The target is a cysteine-rich CPCC domain-containing protein from Bacillota.

Target sequence: MKKYQCPCCGYFTYNVPANEDCGYICPVCFWENDPFIASDNESSDSNHGITLKEAKLNFSTFGACEKEMVCYVRLPRDDEKEIS

Starting nanobody, numbered sequentially along its chain: EVQLVESGGGVVQPGGSLRLSCAASGFTIGDYHTYWYRQAAGIERELIAAIKTSGSTFYVDSVKGRFTISRDNSENTMYLQMNSLRAEDTGLYYCARQDQIIIRGRLIRLNQFSWGQGTLVTVSS

The two are predicted to dock like this:
Amino acid sequence: MKKYQCPCCGYFTYNVPANEDCGYICPVCFWENDPFIASDNESSDSNHGITLKEAKLNFSTFGACEKEMVCYVRLPRDDEKEIS
Amino acid sequence: EVQLVESGGGVVQPGGSLRLSCAASGFTIGDYHTYWYRQAAGIERELIAAIKTSGSTFYVDSVKGRFTISRDNSENTMYLQMNSLRAEDTGLYYCARQDQIIIRGRLIRLNQFSWGQGTLVTVSS
């Protein structure tokens, strides 16, 4: 089955493209997909008001889109690291 | 107990309209993200529309401009107004609630949904 990239962490955790989904939660970074944001600098009310730019930095720093989610994420699987 | 009950499905000609209802019990519908999905024969369920707790609405491209999702909190009911129906809209229509929990006062949504039983929509001449 084809997988698509999470907009936050970049791993292939999505079953549909991000622009065709509302509400899916990435298991690797815990970003809740929000098709309403138009840019990386727009605040996401689905993600407690953070921007995608902030979420990407957070993931690279401590492994989740928000610090509070660190205990709920998992490492990406091998099949999530590349196009299958 | 959490329940969602769809109604309003039926047989309609192309170009016609139907209004689906999703009556919720066991929870307050406005406190959750809620969704309409459809399932055509031989295909997995697909999202067609969503309404956030904020009232923001999302539609997939195939239904934009034809379908309208709405909610009436006083009746604890979500609706899908379907206009300009096409044969490709035929399928079983489900409403769904995205499950959520509160941890330390923070609302966290899950990849788990509570589903209704579905209501059948058939578009044929």
């Amino acid at each position: 089955m084809k997988k698509y990239q999470c907009p936050c962490c970049g791993y292939f955790t999505y079953n549909v493209p991000a622009n065709e989904d509302c509400g899916y939660i990435c298991p690797v970074c815990f970003w809740e997909n929000d098709p309403f944001i138009a840019s990386d600098n727009e605040s996401s009310d689905s993600n407690h008001g953070i921007t995608l730019k902030e979420a990407k930095l957070n993931f690279s720093t401590f492994g989740a889109c928000e610090k509070e989610m660190v205990c709920y994420v998992r490492l990406p699987r091998d099949d999530e690291k590349e196009i299958s | 107990e959490v329940q969602l009950v769809e109604s309003g499905g039926g047989v309609v000609q192309p170009g016609g309209s139907l209004r689906l209802s999703c009556a919720a019990s066991g929870f307050t519908i406005g406190d959750y993200h809620t969704y309409w999905y459809r399932q055509a024969a031989g295909i997995e369920r697909e999202l067609i529309a969503a309404i956030k707790t904020s009232g923001s609405t999302f539609y997939v491209d195939s239904v934009k401009g034809r379908f309208t999702i709405s909610r009436d909190n006083s009746e604890n009911t979500m609706y899908l107004q379907m206009n300009s129906l096409r044969a490709e809209d035929t399928g079983l229509y489900y409403c769904a609630r995205q499950d959520q929990i509160i941890i330390r006062g923070r609302l966290i949504r899950l990849n788990q949904f509570s589903w209704g039983q579905g209501t059948l929509v058939t578009v044929s001449s």

Every structure and change in binding described here is computed, not measured.

## Trial 1: CDR3

Does Q98R/I103V/R106Y/N111P raise binding? Binder Q98 hydrogen-bonds to the target's G23 backbone, I103 rests on target Y72, and R106 engages target H48, E66 and E68. N111 lies against target Y24 and I25, bonding to the latter's backbone.

Prediction: It does, by a wide margin, and this becomes the baseline.

R98 keeps its bond and adds target I25, while P111 covers target I25 and F30. V103 only grazes target Y72, and Y106 loses the salt bridges but still forms hydrogen bonds. Better coverage of the nonpolar surface may explain the gain, though no single substitution can claim it.

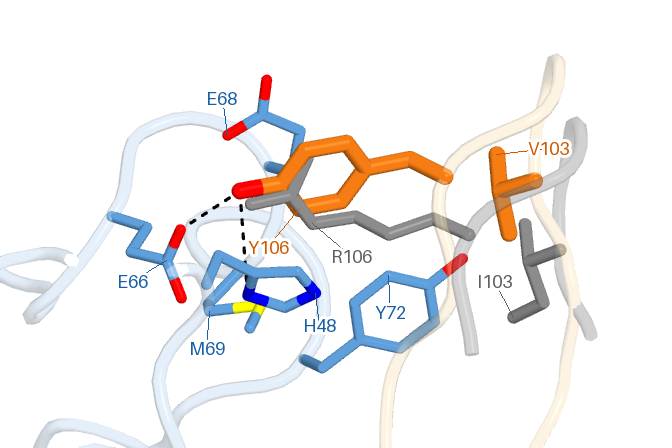
R106Y and I103V near target H48, E66, E68 and Y72, with old side chains in gray, new ones in orange and target residues in blue. The close-ups each come from a single predicted structure, whose polar contacts are dashed; the description keeps to bonds found in a majority of the models.

## Trial 2: All three loops

If the baseline acquires Y35V/K52F/L107Q/R109N, which way does binding move? Binder K52 forms salt bridges with target D34 and D45, as R109 does with target E32. Y35 grazes target C22, and L107's backbone bonds to target H48.

Prediction: Sharply downward, most likely.

F52 sits against target C22 and F36 without the salt bridges, and V35 loses contact. Q107 keeps the backbone bond, and N109 hydrogen-bonds to target E32. Removing positive charge beside an acidic surface may contribute.

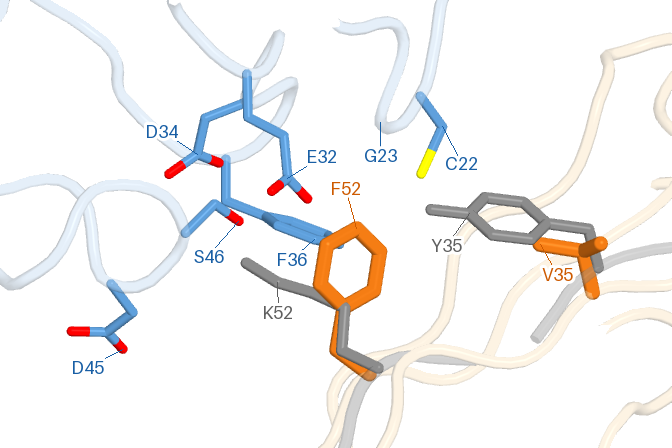
K52F and Y35V with target C22, D34, F36 and D45.

## Trial 3: Position 104

Does R104N impair binding? Binder R104, in CDR3, has no lasting contact with the target.

Prediction: No, binding is left about the same, and the baseline keeps R104.

N104 makes no lasting contact either, which probably explains the indifference.

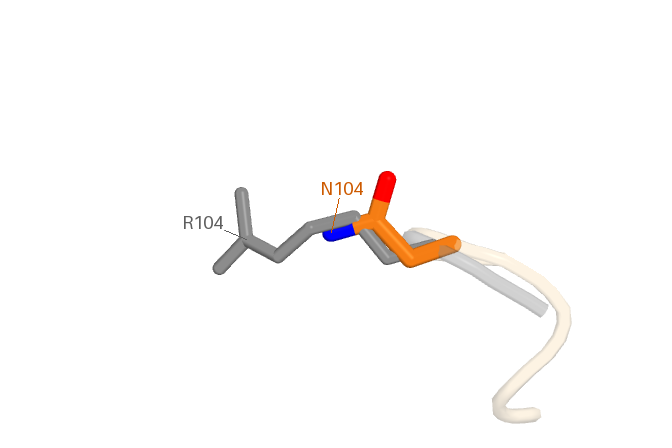
R104N, with no target residue close enough to draw.

## Trial 4: CDR2 and CDR3

Would K52N/R98A/Y106H/R109E make the binder better? K52 and R109 pair with target acids, R98 contacts target G23 and I25, and Y106 bonds to target H48 and E66.

Prediction: Probably not; it looks far worse.

The variant cannot be placed reliably, so its contacts are unknown. Losing three positive charges and adding a negative one plausibly suits this acidic site poorly.

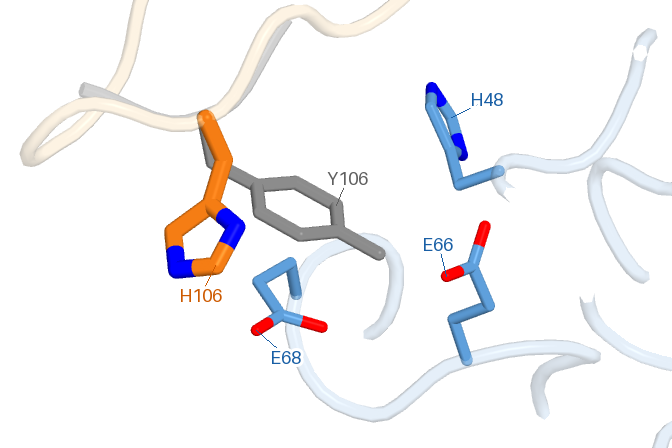
Y106H beside target H48, E66 and E68.

## Trial 5: CDR2 and CDR3

Is complex formation favored or disfavored by K52E/T57V/Y106G/L110H? Binder K52 pairs with target D34 and D45, and Y106 leans on target H48 and E68. T57 brushes target F36, and L110 brushes target I25 and F30.

Prediction: Strongly disfavored.

No dependable binding geometry emerges. E52 would put an acid beside target acids, and G106 removes a contacting side chain altogether; either could hurt.

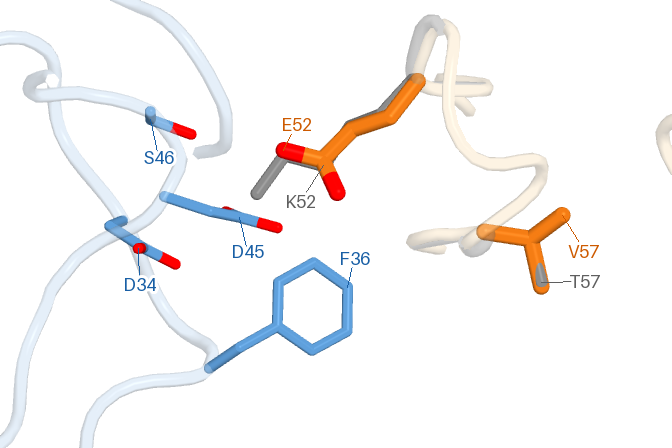
K52E and T57V laid onto the baseline's pose, near target D34, F36, D45 and S46.

## Trial 6: CDR2 and CDR3

Does K52R/V103P/Y106N/L107D raise binding? Binder K52 bonds to target S46 as well as the aspartates, V103 grazes target Y72, and Y106 and L107 both bond to target H48.

Prediction: It doesn't; it lowers it greatly.

The complex is too uncertain to read contacts from. Keeping a positive charge at binder position 52 is not enough here, perhaps because proline reshapes CDR3 or D107 adds unwelcome negative charge.

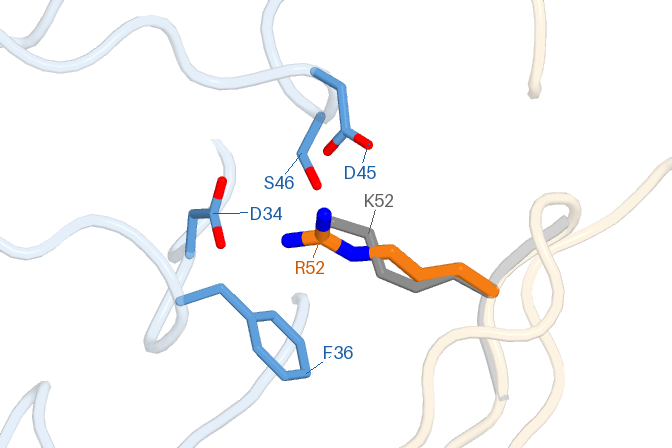
K52R laid onto the baseline's pose, near target D34, F36, D45 and S46.

## Trial 7: CDR2 and CDR3

Which way would binding move with S56N/Y106R/L107I/F113L? Binder Y106 hydrogen-bonds to target H48 and E66, and L107's backbone to that same histidine. S56 and F113 make no lasting contact.

Prediction: Upward, most likely, and all four substitutions join the baseline.

R106 regains its salt bridges to target E66 and E68 while holding H48. I107 only brushes that histidine, and N56 and L113 stay clear of the target. Nearby, binder R109, L110 and P111 gain contact with target I25, F30 and P27, respectively. The restored charge pairing is a plausible contributor, but it is not tested alone.

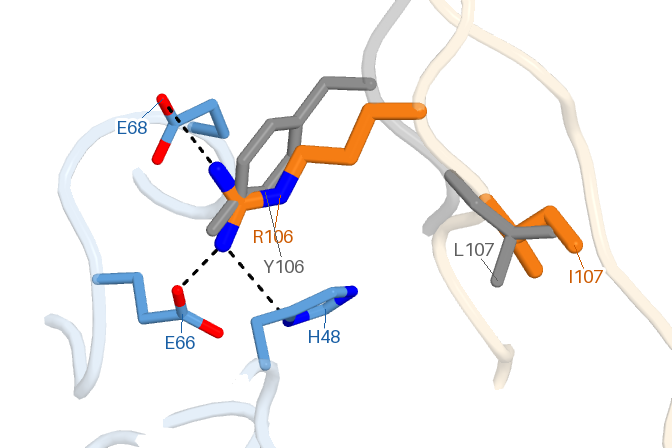
Y106R and L107I beside target H48, E66 and E68.

## Trial 8: CDR2 and CDR3

Does A50W/R98Q/R106W/I108V impair binding? Binder A50 touches target C22, R98 holds target G23 and I25, and R106 pairs with target E66 and E68. I108 nestles among target F30, E68, M69 and Y72.

Prediction: Yes, severely.

Q98 makes only slight contact, W106 forms no salt bridges, and V108 reaches just target F30 and M69. W50 still touches target C22, but binder L47 and F58 both lose target D21, suggesting that the bulky ring crowds its neighbors.

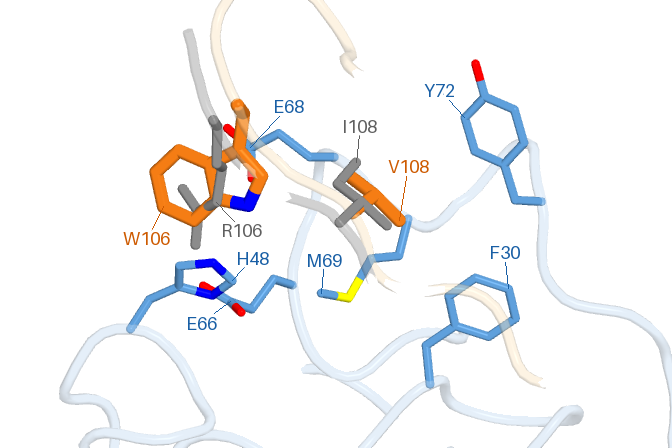
R106W and I108V among target F30, H48, E66, E68, M69 and Y72.

## Trial 9: CDR1 and CDR3

Would H33W/Y35M/I101L/R109D improve the binder? H33 and R109 both engage target E32, Y35 grazes target C22 and G23, and I101 rests on target Y72.

Prediction: Probably not; it looks much worse.

There is no trustworthy arrangement to inspect. D109 may repel target E32, and tryptophan may be too large for binder position 33.

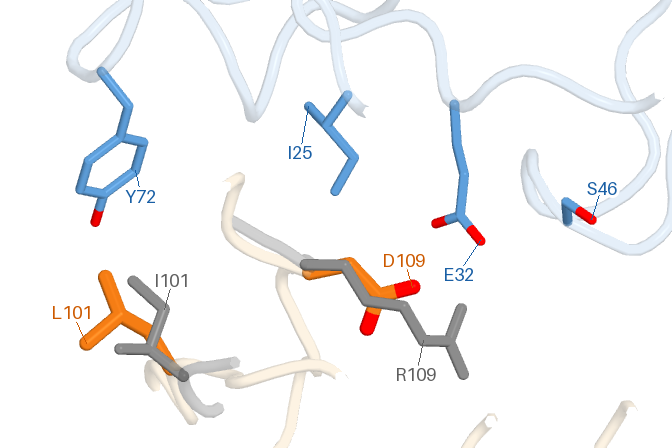
R109D and I101L with target I25, E32, S46 and Y72.

## Trial 10: All three loops

Does Y35L/T57V/F58I/I101F favor or disfavor the complex? Binder F58 spans target E20, D21, C22, P35 and F36. Y35 and T57 skim that patch, and I101 meets target Y72.

Prediction: It disfavors it heavily.

I58 retains only target C22 and F36, while F101 keeps target Y72, and L35 and V57 offer little or no contact. The likeliest cost is losing a flat ring that covers more surface than a branched chain can.

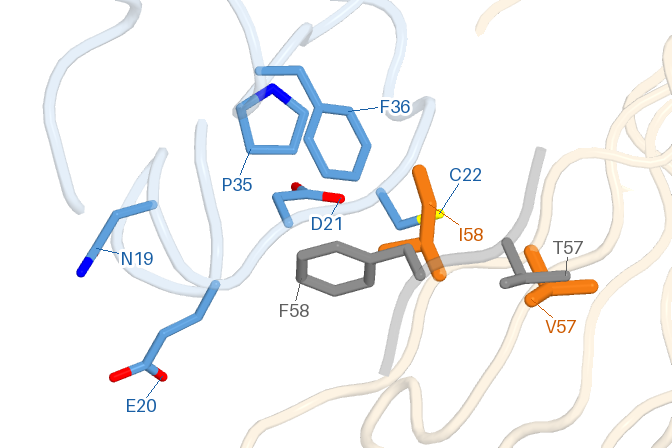
F58I and T57V against target E20, D21, C22, P35 and F36.

## Trial 11: All three loops

Does H33Y/K52N/V103I/P111N raise binding? Binder H33 bonds to target E32, and K52 now bonds only to target S46. V103 grazes target Y72, and P111 covers target I25, P27 and F30.

Prediction: It doesn't; binding falls steeply.

Y33 bonds to target E32 and S46, and I103 settles on target Y72. However, N52 loses its bond, and N111 trades target P27 and F30 for Y24 and a backbone bond to I25. The new hydrogen bonds apparently cannot offset the losses.

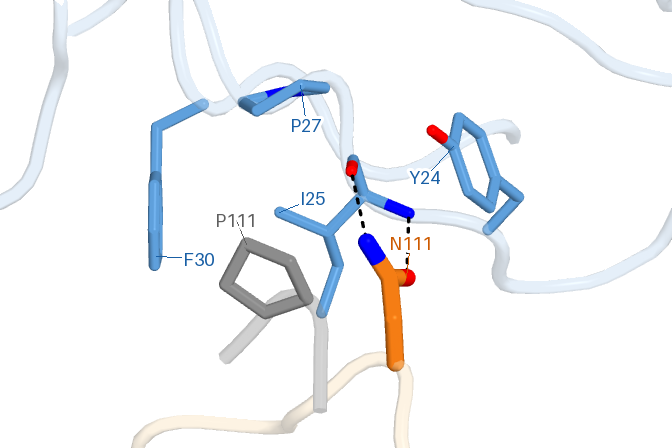
P111N beside target Y24, I25, P27 and F30.

## Trial 12: All three loops

If the baseline takes on H33D/K52N/R106Y/P111N, where does binding go? Binder H33 and K52 bond to target E32 and S46, R106 pairs with target E66 and E68, and P111 sits on the target's I25 patch.

Prediction: Downward, most likely.

D33 puts a negative charge near target E32, N52 loses contact, and Y106 gives up the salt bridges. N111 again leaves target P27 and F30. Poorer charge matching and thinner nonpolar contact may share the blame.

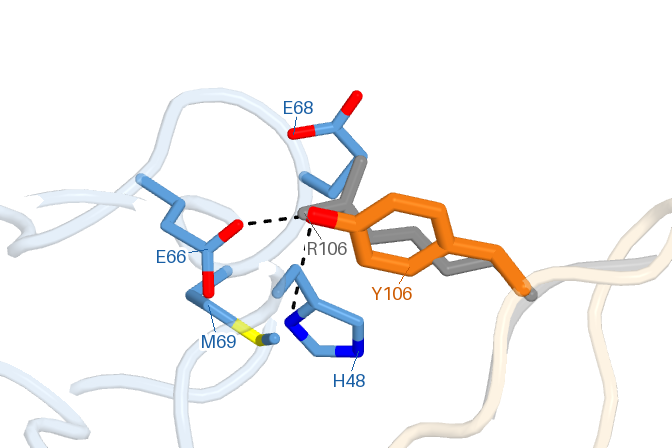
R106Y near target H48, E66, E68 and M69.

## Trial 13: Position 33

Does H33N impair binding? Binder H33, in CDR1, hydrogen-bonds to target E32.

Prediction: No, it improves binding, and N33 enters the baseline.

N33 only brushes target E32, so the contacts do not explain the gain. A compact, neutral side chain may simply fit more comfortably here.

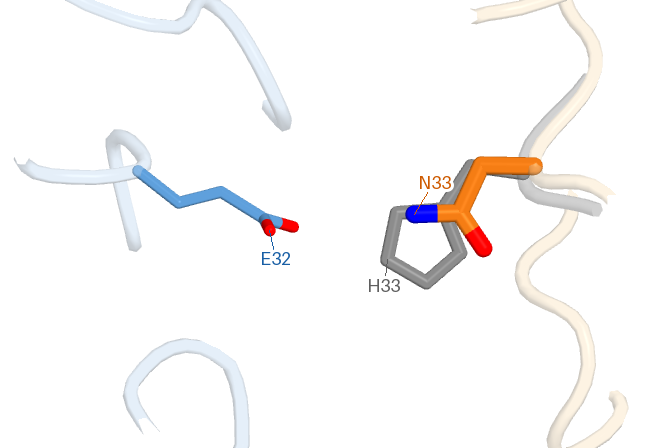
H33N beside target E32.

## Trial 14: CDR2 and CDR3

Would K52S/F58W/I108M/L110Y make a better binder? K52 bonds to target S46, F58 covers the patch around target C22 and F36, and I108 and L110 share target F30.

Prediction: Probably not; it looks worse.

W58 preserves the ring's contacts and Y110 adds target Y72, but M108 loses target E68 and S52 has no stable partner. Serine may be too short for its position, though the other substitutions could also matter.

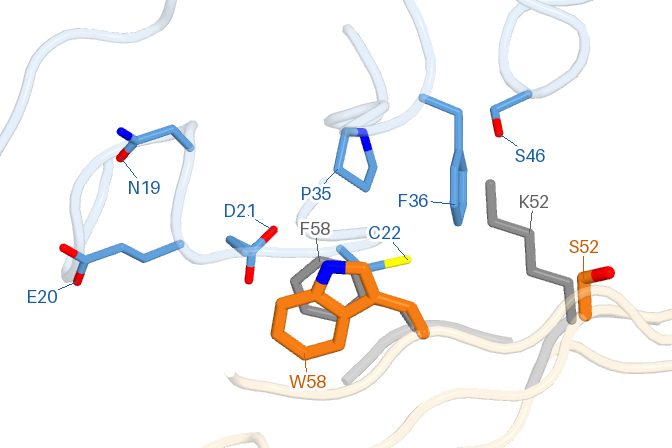
F58W and K52S with target D21, C22, P35, F36 and S46.

## Trial 15: CDR2 and CDR3

Is the complex favored or disfavored by F58V/V103W/R109W/P111V? Binder F58 lies across the target's C22 patch, and V103 skims target Y72. R109 and P111 share target I25, with R109 also pairing with target E32.

Prediction: Disfavored, by a lot.

The variant has no convincing placement. Valine probably covers less than the F58 ring does, and replacing P111 may loosen CDR3.

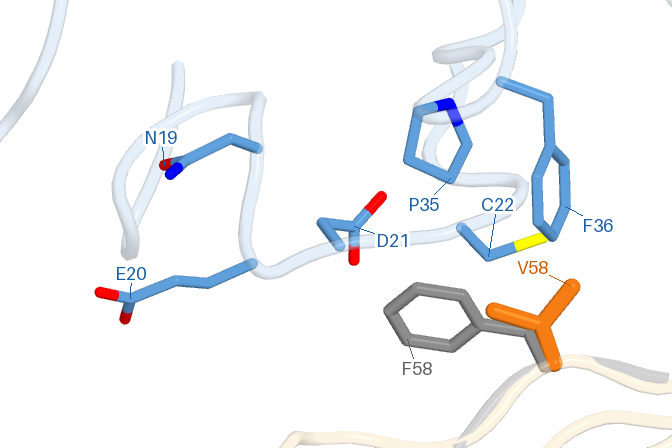
F58V laid onto the baseline's pose, near target E20, D21, C22, P35 and F36.

## Trial 16: Position 98

Does R98E raise binding? Binder R98, in CDR3, bonds to the target's G23 backbone and lies along target I25.

Prediction: It doesn't; it lowers it.

E98 loses both contacts and sits near target E32, where like charges probably repel. Binder R106 also loses its hydrogen bond to target H48, and I108 its contact with target Y72, suggesting that the disturbance spreads along the loop.

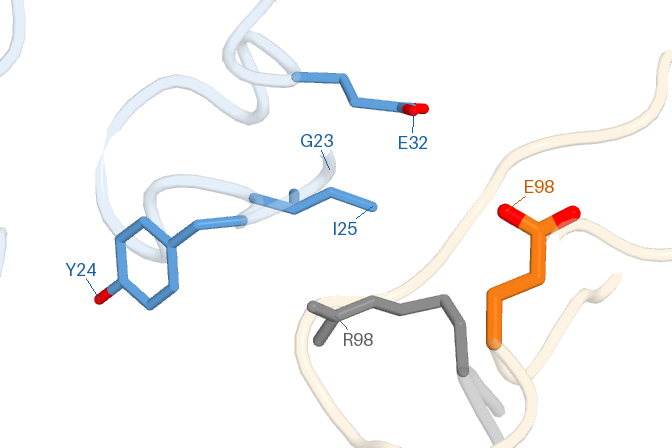
R98E near target G23, Y24, I25 and E32.

## Trial 17: CDR3

Which direction would R98P/I101T/R109H/L110W take binding? Binder R98 holds target G23 and I25, and R109 holds target I25 and E32. I101 and L110 rest on target Y72 and F30, respectively.

Prediction: Far downward, most likely.

P98 and T101 both lose touch with the target, although H109 hydrogen-bonds to target E32 and W110 reaches target F30 and Y72. Proline cannot donate arginine's hydrogen bond and may distort the base of the loop.

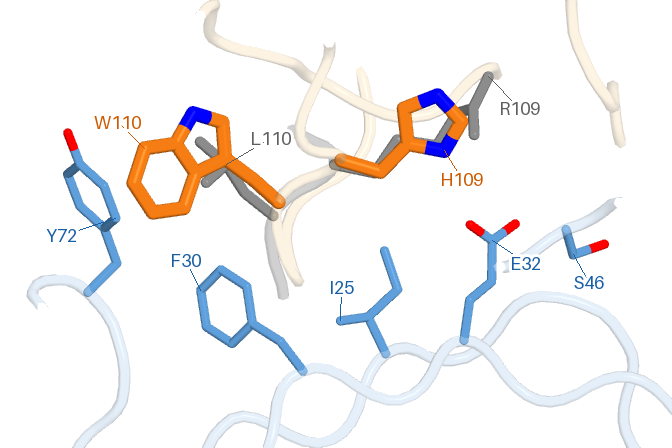
R109H and L110W with target I25, F30, E32 and Y72.

## Trial 18: All three loops

Does Y35S/T57I/F58V/R109W impair binding? Binder F58 covers the target's C22 and F36 patch, Y35 and T57 skim it, and R109 engages target I25 and E32.

Prediction: Yes, binding is badly impaired.

V58 loses target E20, D21 and P35, just as I58 does in trial 10. W109 keeps target I25 without the salt bridge, while S35 and I57 offer little or no contact. The missing F58 ring is again a likely cost.

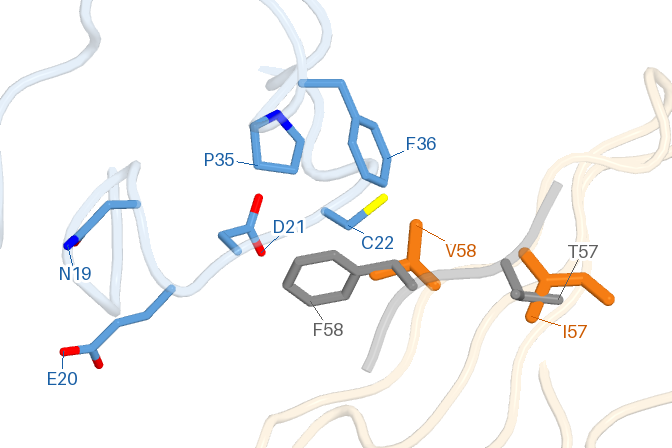
F58V and T57I against target E20, D21, C22, P35 and F36.

## Trial 19: Position 109

Would R109Y make the binder better? R109, in CDR3, lies against target I25 and forms a salt bridge with target E32.

Prediction: Probably not; it looks about unchanged, and the baseline keeps R109.

Y109 retains target I25 and drops the salt bridge. That bridge seems dispensable, so its loss alone is unlikely to explain the earlier declines involving this position.

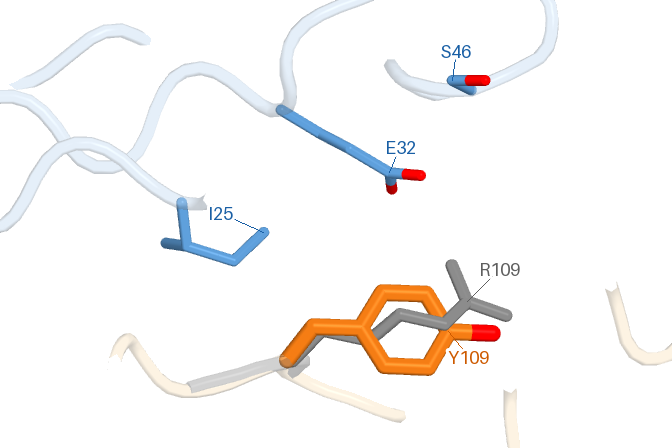
R109Y near target I25, E32 and S46.

## What this target wants

The best design is the baseline from trial 13, predicted to bind far better than the start. It carries H33N/S56N/Q98R/I103V/L107I/N111P/F113L.

Final sequence: EVQLVESGGGVVQPGGSLRLSCAASGFTIGDYNTYWYRQAAGIERELIAAIKTSGNTFYVDSVKGRFTISRDNSENTMYLQMNSLRAEDTGLYYCARRDQIIVRGRIIRLPQLSWGQGTLVTVSS

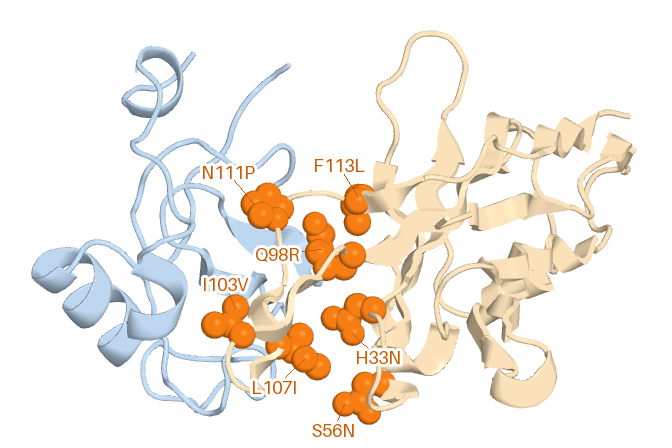
The final complex, with the target in pale blue, the binder in pale orange and side chains that differ from the start as orange spheres.

The predictions favor a binder that covers the target's nonpolar patches and respects the acids around them. In CDR3, that means P111 over target I25, P27 and F30, with hydrophobic I101, I108 and L110 around target F30, M69 and Y72. Arginine suits binder position 98, reaching the target's G23 backbone, and position 106, pairing with target E66 and E68.

Elsewhere on the binder, they favor an aromatic ring at 58 across the target's C22 and F36 patch, a small residue at 50, and neutral asparagine at 33. Lysine at 52 looks worth keeping, since every variant replacing it fares worse, though always alongside other substitutions. Of these preferences, only those at 33 and 98 have support from single substitutions. Position 104 tolerates asparagine, and 109 tolerates tyrosine.

The predictions argue against placing acids near target E32, shrinking binder F58, or giving up nonpolar coverage for extra hydrogen bonds.